Target, a phosphoesterase from Halobacteroidaceae: MKLAIFSDSHGYGDRIKQVVESLSDIDYILYAGDVLKDLDAINVPKGVELVAVKGNCDYRTEYPEDRVINIDESKIFLTHGHKYNIKRGLDRLYYKARELDSNIVIFGHTHCRCAIEEDGILFFNPGSISIPRDGKKASYGLVEINNSIIKYKHIDFA

Starting binder, a nanobody (VHH): QVQLVESGGGLVQAGGSLRLSCAASGFTISNSSAYWYRQAPGKEREWVAAILSSGGRTRYADSVKGRFTISRDNAKNTVYLQMNSLKPEDTAVYYCNVRRSLGGGMMEVYWGQGTQVTVSA

This is the structural model for those sequences.
């Protein structure tokens, strides 16, 4: 299963569209919020599942704050992260991931790339596809889950 | 091929003890995090205990603290759960879960098939 992961596009939905159109064999698009309106730009390919959560800038939407999905041997916790105060650290996400029995946590909010493994839990922030705040280029994530094997990386946008 | 095989389950009277084993093959458990989970009929799977990759630190759910002990024998490639002072509410299928980093943006996660523990009143 191949997942394309985006966050914090803040009006640059066309960047997500461009990346999705360049990827030929994805199974999931995950979106960690801010702002959900940007998803209107995306033509979701046949057989691809879009999974999205709302961020702190997303109002009046039926999208949830948190999602949990199971893929092969893995359980993914998708959240924007603002309700877990992630700008002050990962502790609240860590405890929530243990409560949810999740080994992959995907979040956004900080506009900073993150790929930290702690106690067999992956904490992954794809960075902002539009307005990075970590001194790096705009980015997205690729996560590949094949039964027991998890591969993850950040991809520069331009 | 990678396998985790749990064993040591069975029927035991309340107040008794069991030792569960999780034997790994095709996979080395050294420097991994190992977890025990359990699932009672009609209930969600719940975490029980962990032995973490960093320093071999152990953690326990409140419901089992002081009664259960997780340990690891790297030479035998095996994780153990010593269960003492067993109660009827400990009745469940117990699952072993092992996770490790391979470096370079890669991780592994494995589950065992489960072993039944039944505690009679």
């Amino acid at each position: 299963m191949k997942l394309a992961i985006f966050s914090d596009s803040h009006g640059y939905g066309d960047r997500i569209k461009q990346v999705v159109e360049s990827l030929s064999d994805i199974d999931y698009i995950l979106y960690a919020g801010d702002v959900l309106k940007d998803l209107d730009a995306i033509n979701v390919p046949k057989g691809v599942e879009l999974v999205a959560v709302k961020g702190n800038c997303d109002y009046r939407t039926e999208y949830p704050e948190d999602r949990v999905i199971n893929i092969d041997e893995s359980k993914i916790f998708l959240t924007h992260g603002h309700k877990y105060n992630i700008k002050r650290g990962l502790d609240r996400l860590y405890y929530k991931a243990r409560e949810l029995d999740s080994n992959i946590v995907i979040f956004g909010h900080t506009h900073c790339r993150c790929a930290i493994e702690e106690d067999g839990i992956l904490f992954f922030n794809p960075g902002s596809i539009s307005i990075p705040r970590d001194g790096k280029k705009a980015s997205y994530g690729l996560v590949e889950i094949n039964n027991s094997i998890i591969k993850y990386k950040h991809i520069d946008f331009a | 091929q990678v396998q985790l095989v749990e064993s040591g389950g069975g029927l035991v009277q309340a107040g008794g003890s069991l030792r569960l084993s999780c034997a790994a093959s095709g996979f080395t458990i050294s420097n991994s995090s190992a977890y025990w989970y359990r699932q009672a009929p009609g209930k969600e799977r719940e975490w029980v205990a962990a032995i973490l990759s960093s320093g071999g630190r152990t953690r326990y759910a409140d419901s089992v603290k002081g009664r259960f002990t997780i340990s690891r024998d790297n030479a035998k490639n095996t994780v153990y759960l010593q269960m003492n002072s067993l109660k009827p509410e400990d009745t469940a299928v117990y699952y072993c879960n092992v996770r490790r980093s391979l470096g370079g943006g890669m991780m592994e996660v494995y589950w065992g098939q489960g072993t039944q523990v039944t505690v009679s009143a």

The site centres on two stretches of the target: Glu117 to Leu122, where a loop carrying Asp119 and Gly120 joins two strands, and Ser148 to Tyr152, which is mostly strand. Glu73, Asp101, Asn103 and the helical Arg98 lie around them. The binder's CDR3 pairs backbone to backbone with the second stretch, CDR1 and CDR2 meet Asp119, and framework residues reach Glu73, Arg98 and Asp101. Numbering runs sequentially along each chain and follows no antibody scheme.

Every structure and outcome here is a computational prediction, and none comes from an assay. Each swap is in the binder, and each mutant is built on and compared with the current lead, initially the starting sequence.

## Mutant 1: position 109

Here's what p.Val109Asn does to this binder: it raises predicted affinity. In CDR3, Val109 packs against the target's Glu73 and Ser148. Asn109 gives up that packing, keeps the backbone pairing with Ser148 and adds a hydrogen bond to the backbone of Glu73. An amide probably suits this polar spot better, even though the binder's Arg99 loses its packing on Asn103 and its Met107 stops packing on Ile150. This becomes the current lead.

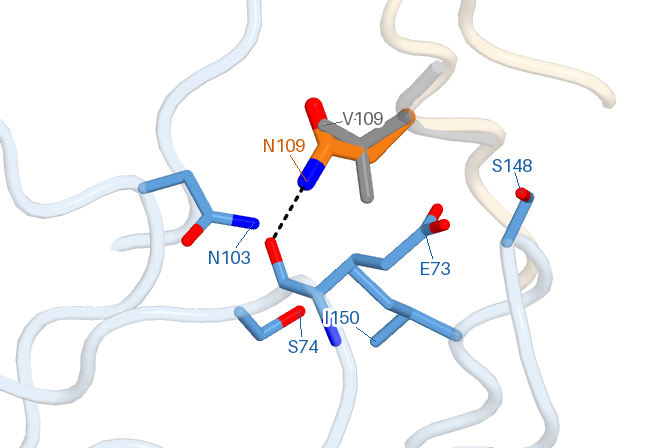
p.Val109Asn beside the target's Glu73 and Ser148, with the old side chain gray, the new one orange and target residues blue. The close-ups each come from a single predicted structure, whose polar contacts are dashed; the description keeps to bonds found in a majority of the models.

## Mutant 2: position 107

Predicted affinity following p.Met107Arg turns out far lower. Met107, in CDR3, lies against the target's Glu117, Gly120, Leu122 and Tyr152. Arg107 keeps the backbone pairing with Ile150, packs on Leu122 and Ile150, and hydrogen-bonds to the Gly120 backbone, but leaves Glu117 and Tyr152. A charged group is likely a poor fit for this partly hydrophobic patch. Met107 stays.

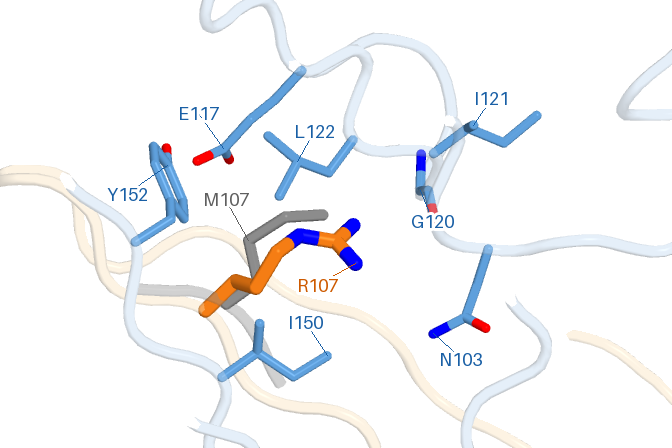
p.Met107Arg among the target's Glu117, Gly120, Leu122, Ile150 and Tyr152.

## Mutant 3: position 106

Modelled engagement of the target by the p.Met106Ser mutant is about unchanged. Met106 in CDR3 rests on the target's Lys151, while Ser106 only grazes that residue and its surroundings. The packing appears to contribute little, and the current lead stands.

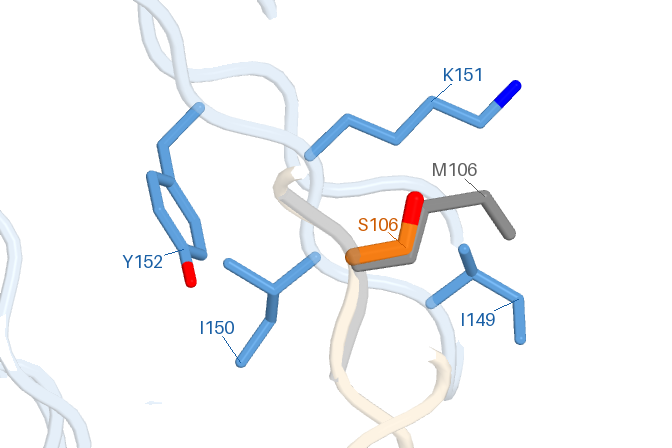
p.Met106Ser near the target's Ile150, Lys151 and Tyr152.

## Mutant 4: position 108

The binder bearing p.Glu108Ala is predicted to stick to the target better than the current lead. Glu108 in CDR3 packs on the target's Ile149, which Ala108 scarcely reaches, and the binder's Asn109 loses a hydrogen bond to Ser148. These contacts do not explain the gain, though removing a carboxylate from beside a hydrophobic side chain may help. Ala108 is carried forward.

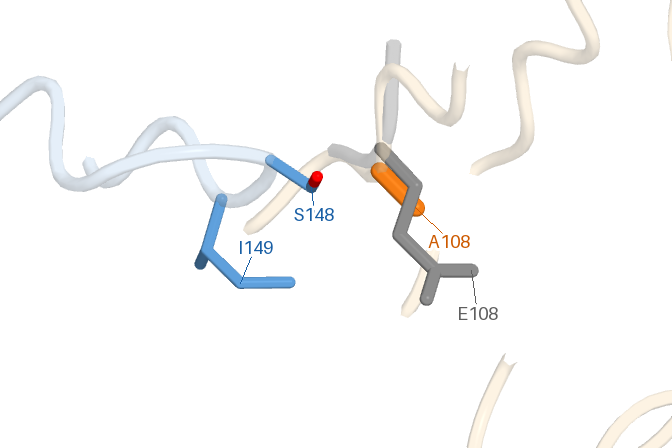
p.Glu108Ala next to the target's Ser148 and Ile149.

## Mutant 5: positions 33, 52 and 106

Against the current lead, p.Ser33Asp + p.Leu52Ser + p.Met106Val computes as negative for binding. In CDR1, Asp33 gains a hydrogen bond to the target's Gly120 backbone but sets a like charge beside Asp119. In CDR2, Ser52 loses most of leucine's contact with Asp119, while Val106 still packs on Lys151. The target's Arg98 also trades contact with the binder's Trp47 for the like-charged Arg59. Lost packing at 52 is a plausible cause, but no swap is isolated and none is kept.

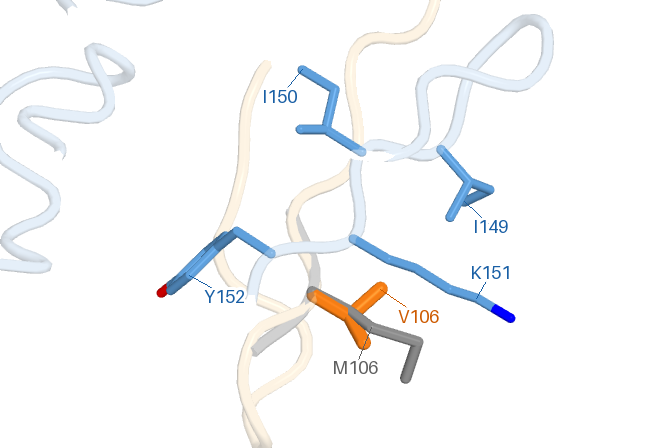
p.Met106Val beside the target's Ile149 to Tyr152.

## Mutant 6: position 99

Here's what p.Arg99Gly does: it lowers predicted affinity. Arg99 in CDR3 packs on the target's Gly120 and hydrogen-bonds to its backbone. Glycine has no side chain to do either, and the binder's Trp47 also leaves the target's Arg98. Arginine's reach and hydrogen-bond donors seem to matter here, and it stays.

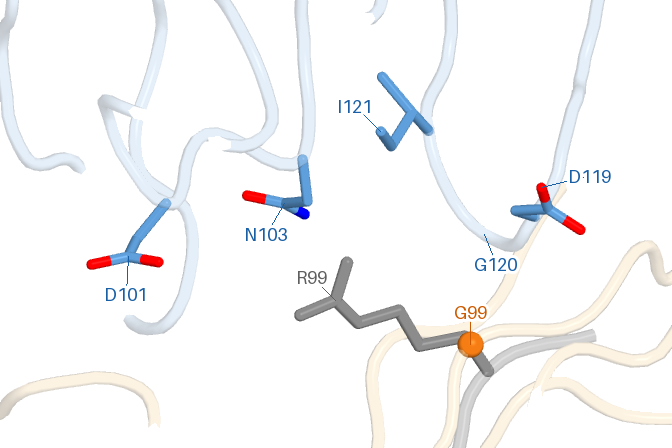
p.Arg99Gly near the target's Asn103, Asp119 and Gly120.

## Mutant 7: positions 33, 101 and 105

Computed affinity following p.Ser33Arg + p.Ser101Ala + p.Gly105Phe turns out much lower. Arg33 packs on the target's Asp119, as serine does, without forming a salt bridge. In CDR3, Ala101 loses serine's hydrogen bond to the target's Glu117, while Phe105 keeps the backbone bond to Tyr152 and adds packing there. The binder's Trp47 leaves Arg98 and its Arg59 draws near. The missing hydroxyl or the bulk at 33 could be responsible, and all three swaps are dropped.

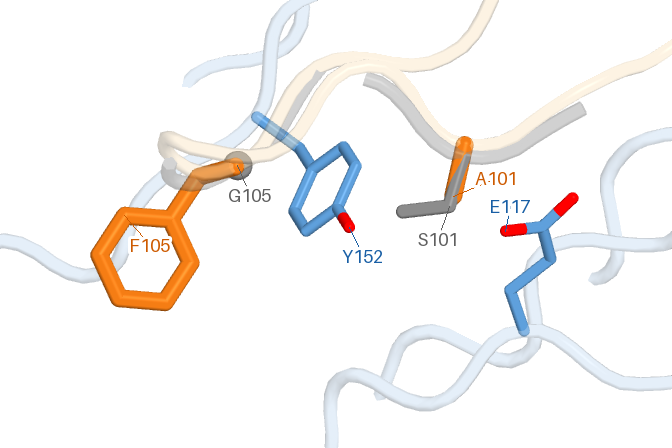
p.Ser101Ala + p.Gly105Phe with the target's Glu117 and Tyr152.

## Mutant 8: positions 35, 53 and 101

Predicted engagement of the target by the p.Tyr35Asn + p.Ser53Arg + p.Ser101Ile mutant wanes. Asn35 in CDR1 loses tyrosine's hydrogen bond to the target's Asp119 backbone, and Ile101 replaces the hydrogen bond to Glu117 with packing. In CDR2, where Ser53 makes little contact, Arg53 gains a salt bridge to Glu117. The target's Arg98 loses the binder's Trp47 and now has its Arg59 and Arg99 close by. The salt bridge apparently cannot offset the other changes, and the current lead stands.

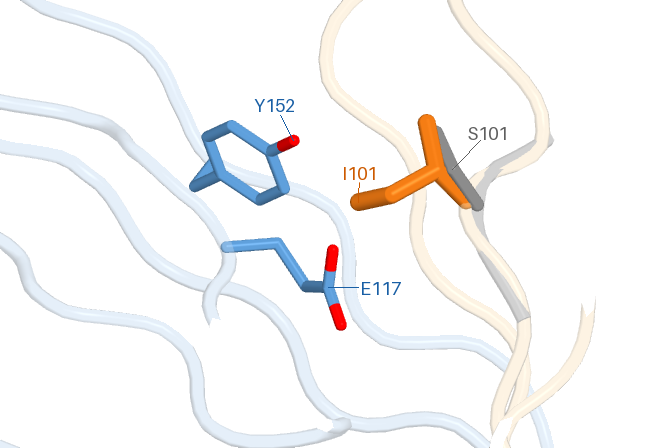
p.Ser101Ile near the target's Glu117 and Tyr152.

## Mutant 9: positions 33, 52 and 100

The binder bearing p.Ser33Asp + p.Leu52Phe + p.Arg100Lys is expected to hold the target better than the current lead. Asp33 adds packing on the target's Gly120 and a hydrogen bond to its backbone, despite the like charge of Asp119. Phe52 takes over leucine's packing on Asp119, perhaps covering it better with its ring. Neither arginine nor lysine at 100, in CDR3, makes steady contact. The binder's Trp47 leaves Arg98 here too, so that loss need not be harmful. All three swaps go forward, with the credit unassigned.

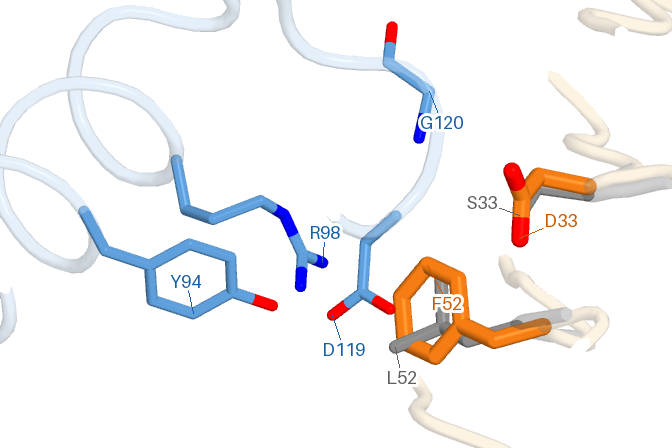
p.Ser33Asp + p.Leu52Phe with the target's Tyr94, Arg98, Asp119 and Gly120.

## Mutant 10: position 33

Against the current lead, p.Asp33Glu computes as roughly flat for binding. Glu33 keeps the packing on the target's Asp119 and Gly120, and the nearby like charge, but loses the hydrogen bond to Gly120. The binder's Trp47 returns to Arg98. The hydrogen bond looks dispensable, though Asp33 stays.

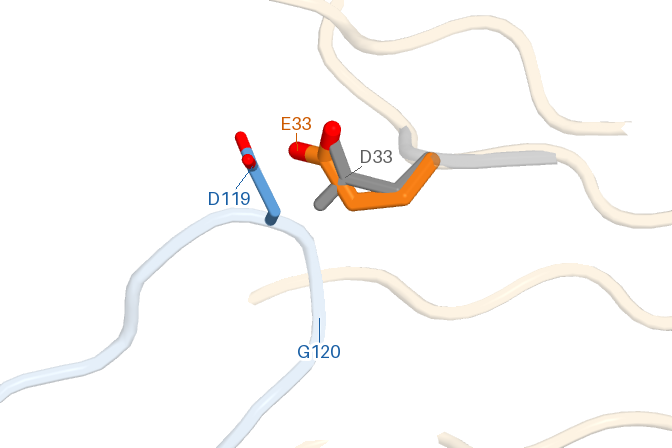
p.Asp33Glu beside the target's Asp119 and Gly120.

## Mutant 11: position 33

Here's what the reversion p.Asp33Ser does: it leaves predicted affinity about the same. Ser33 packs only on the target's Asp119, shedding both the like charge and the Gly120 contacts. The binder's Trp47 regains Arg98, while its Met107 slips off Tyr152. This suggests that the gain in mutant 9 comes from Phe52, Lys100 or both, and only Phe52 is in steady contact with the target. The current lead keeps Asp33.

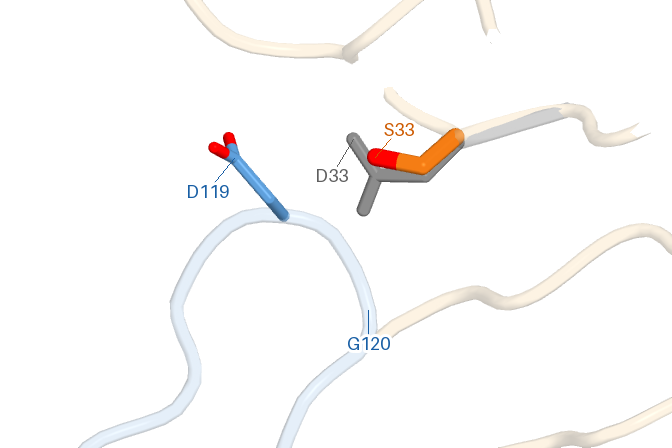
p.Asp33Ser beside the target's Asp119 and Gly120.

## Mutant 12: positions 107, 109 and 110

Predicted affinity following p.Met107Arg + p.Asn109Glu + p.Tyr110Arg turns out far lower. The complex cannot be modelled reliably, so the new contacts are unknown. In the current lead, these CDR3 residues pair with the target's Ile150 and Ser148 and pack on Leu122 and Ser148, among others. Arg107 already does badly alone, and Glu109 might be repelled by the target's Glu73. None is kept.

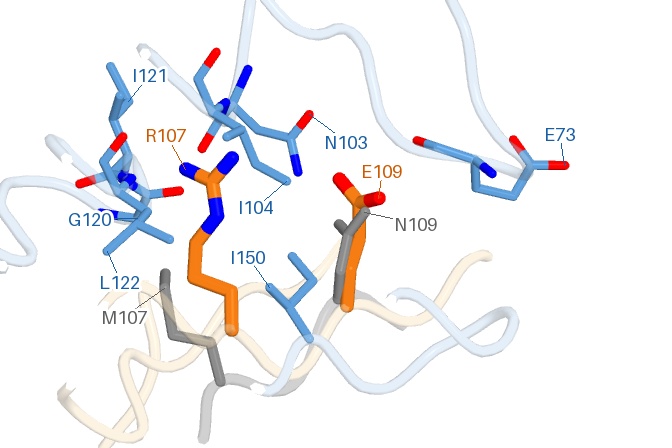
p.Met107Arg + p.Asn109Glu laid onto the earlier design's pose, near the target's Glu73, Leu122 and Ile150.

## Mutant 13: positions 52, 99 and 108

Modelled engagement of the target by the p.Phe52Lys + p.Arg99Thr + p.Ala108Leu mutant falls sharply. Lys52 exchanges ring packing for a salt bridge with the target's Asp119, and Leu108 packs on Ile149. Thr99 still touches Gly120 but loses the hydrogen bond, while the binder's Asp33 loses its own bond to Gly120 and its contact with Asp119. New contacts from the binder's Tyr37, Arg45 and Met106 hint at a shifted pose. Losing Arg99 probably contributes, as in mutant 6, and the set is dropped.

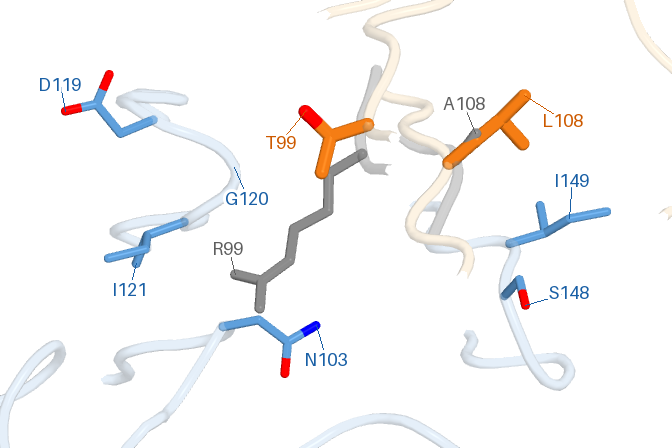
p.Arg99Thr + p.Ala108Leu with the target's Asp119, Gly120, Ser148 and Ile149.

## Mutant 14: position 106

The binder bearing p.Met106Thr is predicted to stick about as well as the current lead. Threonine packs on the target's Lys151, as methionine does. Together with the serine result, this suggests a tolerant position. Met106 stays.

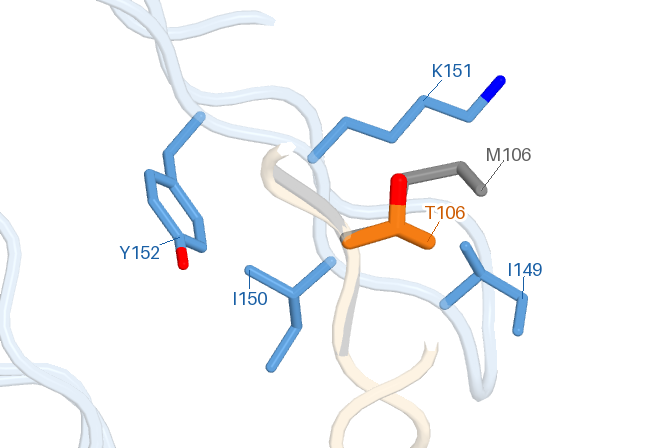
p.Met106Thr beside the target's Ile149 to Tyr152.

## Mutant 15: position 33

Against the current lead, p.Asp33Leu computes as negative for binding. Leu33 packs on the target's Asp119 and loses the Gly120 contacts. Serine loses those at no evident cost, so the likelier problem is a bulky hydrophobic group at this polar loop. Asp33 stays.

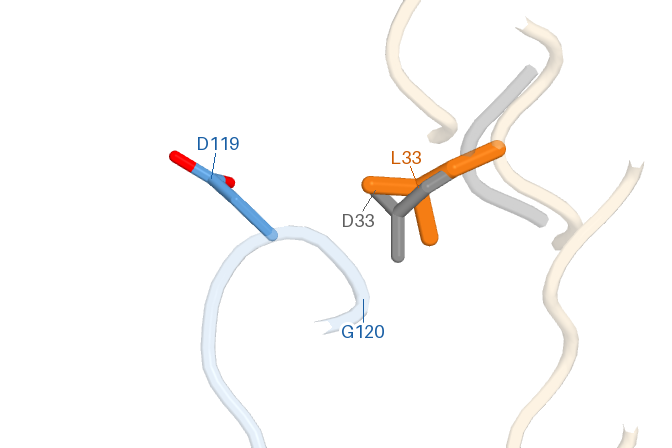
p.Asp33Leu beside the target's Asp119 and Gly120.

## Mutant 16: position 105

Here's what p.Gly105Tyr does: it keeps predicted affinity about level. Tyr105 retains the backbone bond to the target's Tyr152 and packs against it, but the binder's Met107 loses its own packing there, so the two may cancel. A ring is tolerated, making Phe105 a less likely culprit in mutant 7. Gly105 stays.

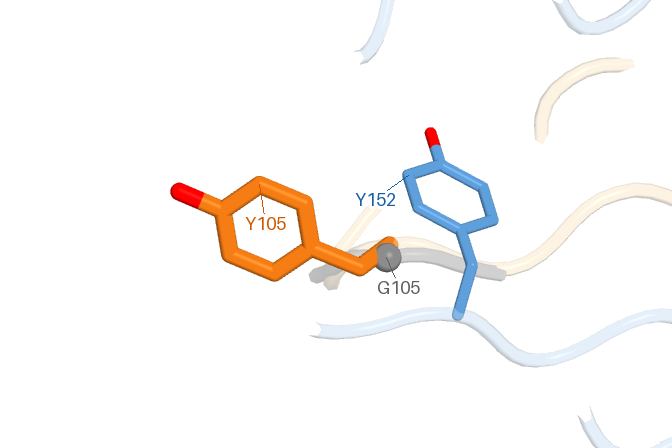
p.Gly105Tyr beside the target's Tyr152.

## Mutant 17: positions 52, 57 and 99

Expected affinity following p.Phe52Tyr + p.Arg57Lys + p.Arg99Leu turns out far lower. Tyr52 still packs on the target's Asp119, but Lys57 in CDR2 does not hold arginine's salt bridge to it. Leu99 packs on Gly120 without the hydrogen bond. The binder's Asp33 and Met107 also lose packing on Gly120 and Tyr152, respectively. The lost polar contacts at 57 and 99 are the likeliest causes, and the current lead stands.

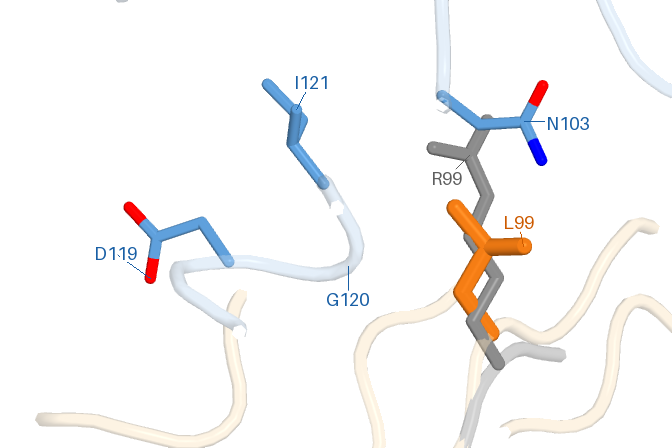
p.Arg99Leu near the target's Asn103, Asp119 and Gly120.

## Mutant 18: position 108

Predicted engagement of the target by the p.Ala108Pro mutant drops steeply, and no trustworthy pose emerges. Ala108 only brushes the target's Ser148 and Ile149, but it sits between residues that pair with the target's backbone. Proline restricts the main chain and lacks an amide hydrogen, so it probably disrupts that pairing. Ala108 stays.

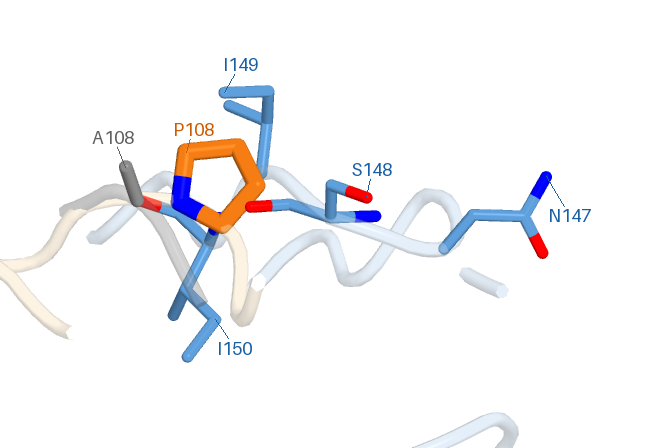
p.Ala108Pro laid onto the earlier design's pose, near the target's Asn147 to Ile150.

## What the predictions favor

The best design overall is mutant 9, which carries p.Ser33Asp + p.Leu52Phe + p.Arg100Lys + p.Glu108Ala + p.Val109Asn. It is predicted to bind far better than the starting nanobody, and its interface is modelled with confidence.

Final sequence: QVQLVESGGGLVQAGGSLRLSCAASGFTISNSDAYWYRQAPGKEREWVAAIFSSGGRTRYADSVKGRFTISRDNAKNTVYLQMNSLKPEDTAVYYCNVRKSLGGGMMANYWGQGTQVTVSA

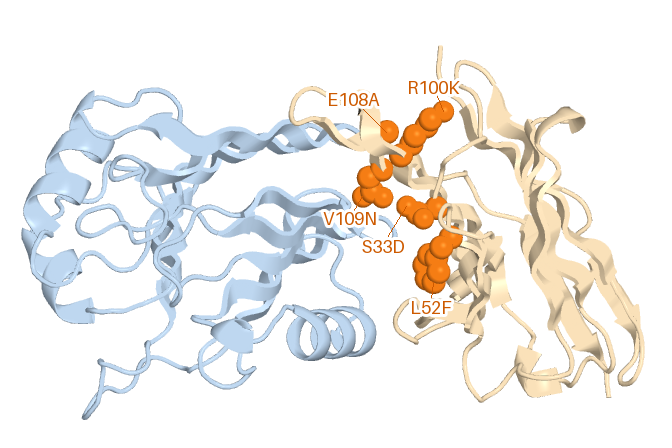
The whole final complex, with the target pale blue, the binder pale orange and the side chains that differ from the start as orange spheres.

The predictions favor a CDR3 whose backbone at 105, 107 and 109 pairs with the target's Tyr152, Ile150 and Ser148. Along it, they prefer methionine to arginine at 107 against the Leu122 patch, small uncharged alanine at 108, and asparagine at 109 to reach the Glu73 backbone. Positions 105 and 106 tolerate variation, with no predicted gain from it.

At the target's Glu117 to Gly120, they favor Arg99 bonded to the Gly120 backbone and a polar residue at 33, whether serine, aspartate or glutamate. Phe52, Tyr35 and Arg57 around Asp119, and Ser101 at Glu117, also look worth keeping, although they are changed only in combinations. The binder's Tyr37, Arg45 and Trp111 complete the interface at Asp101 and Glu73 but are untested.

The predictions argue against arginine at 107, proline at 108, leucine at 33 and giving up Arg99. They also argue against trading existing contacts for a new salt bridge, since the mutants that add one at 52 or 53 are both predicted to bind less well.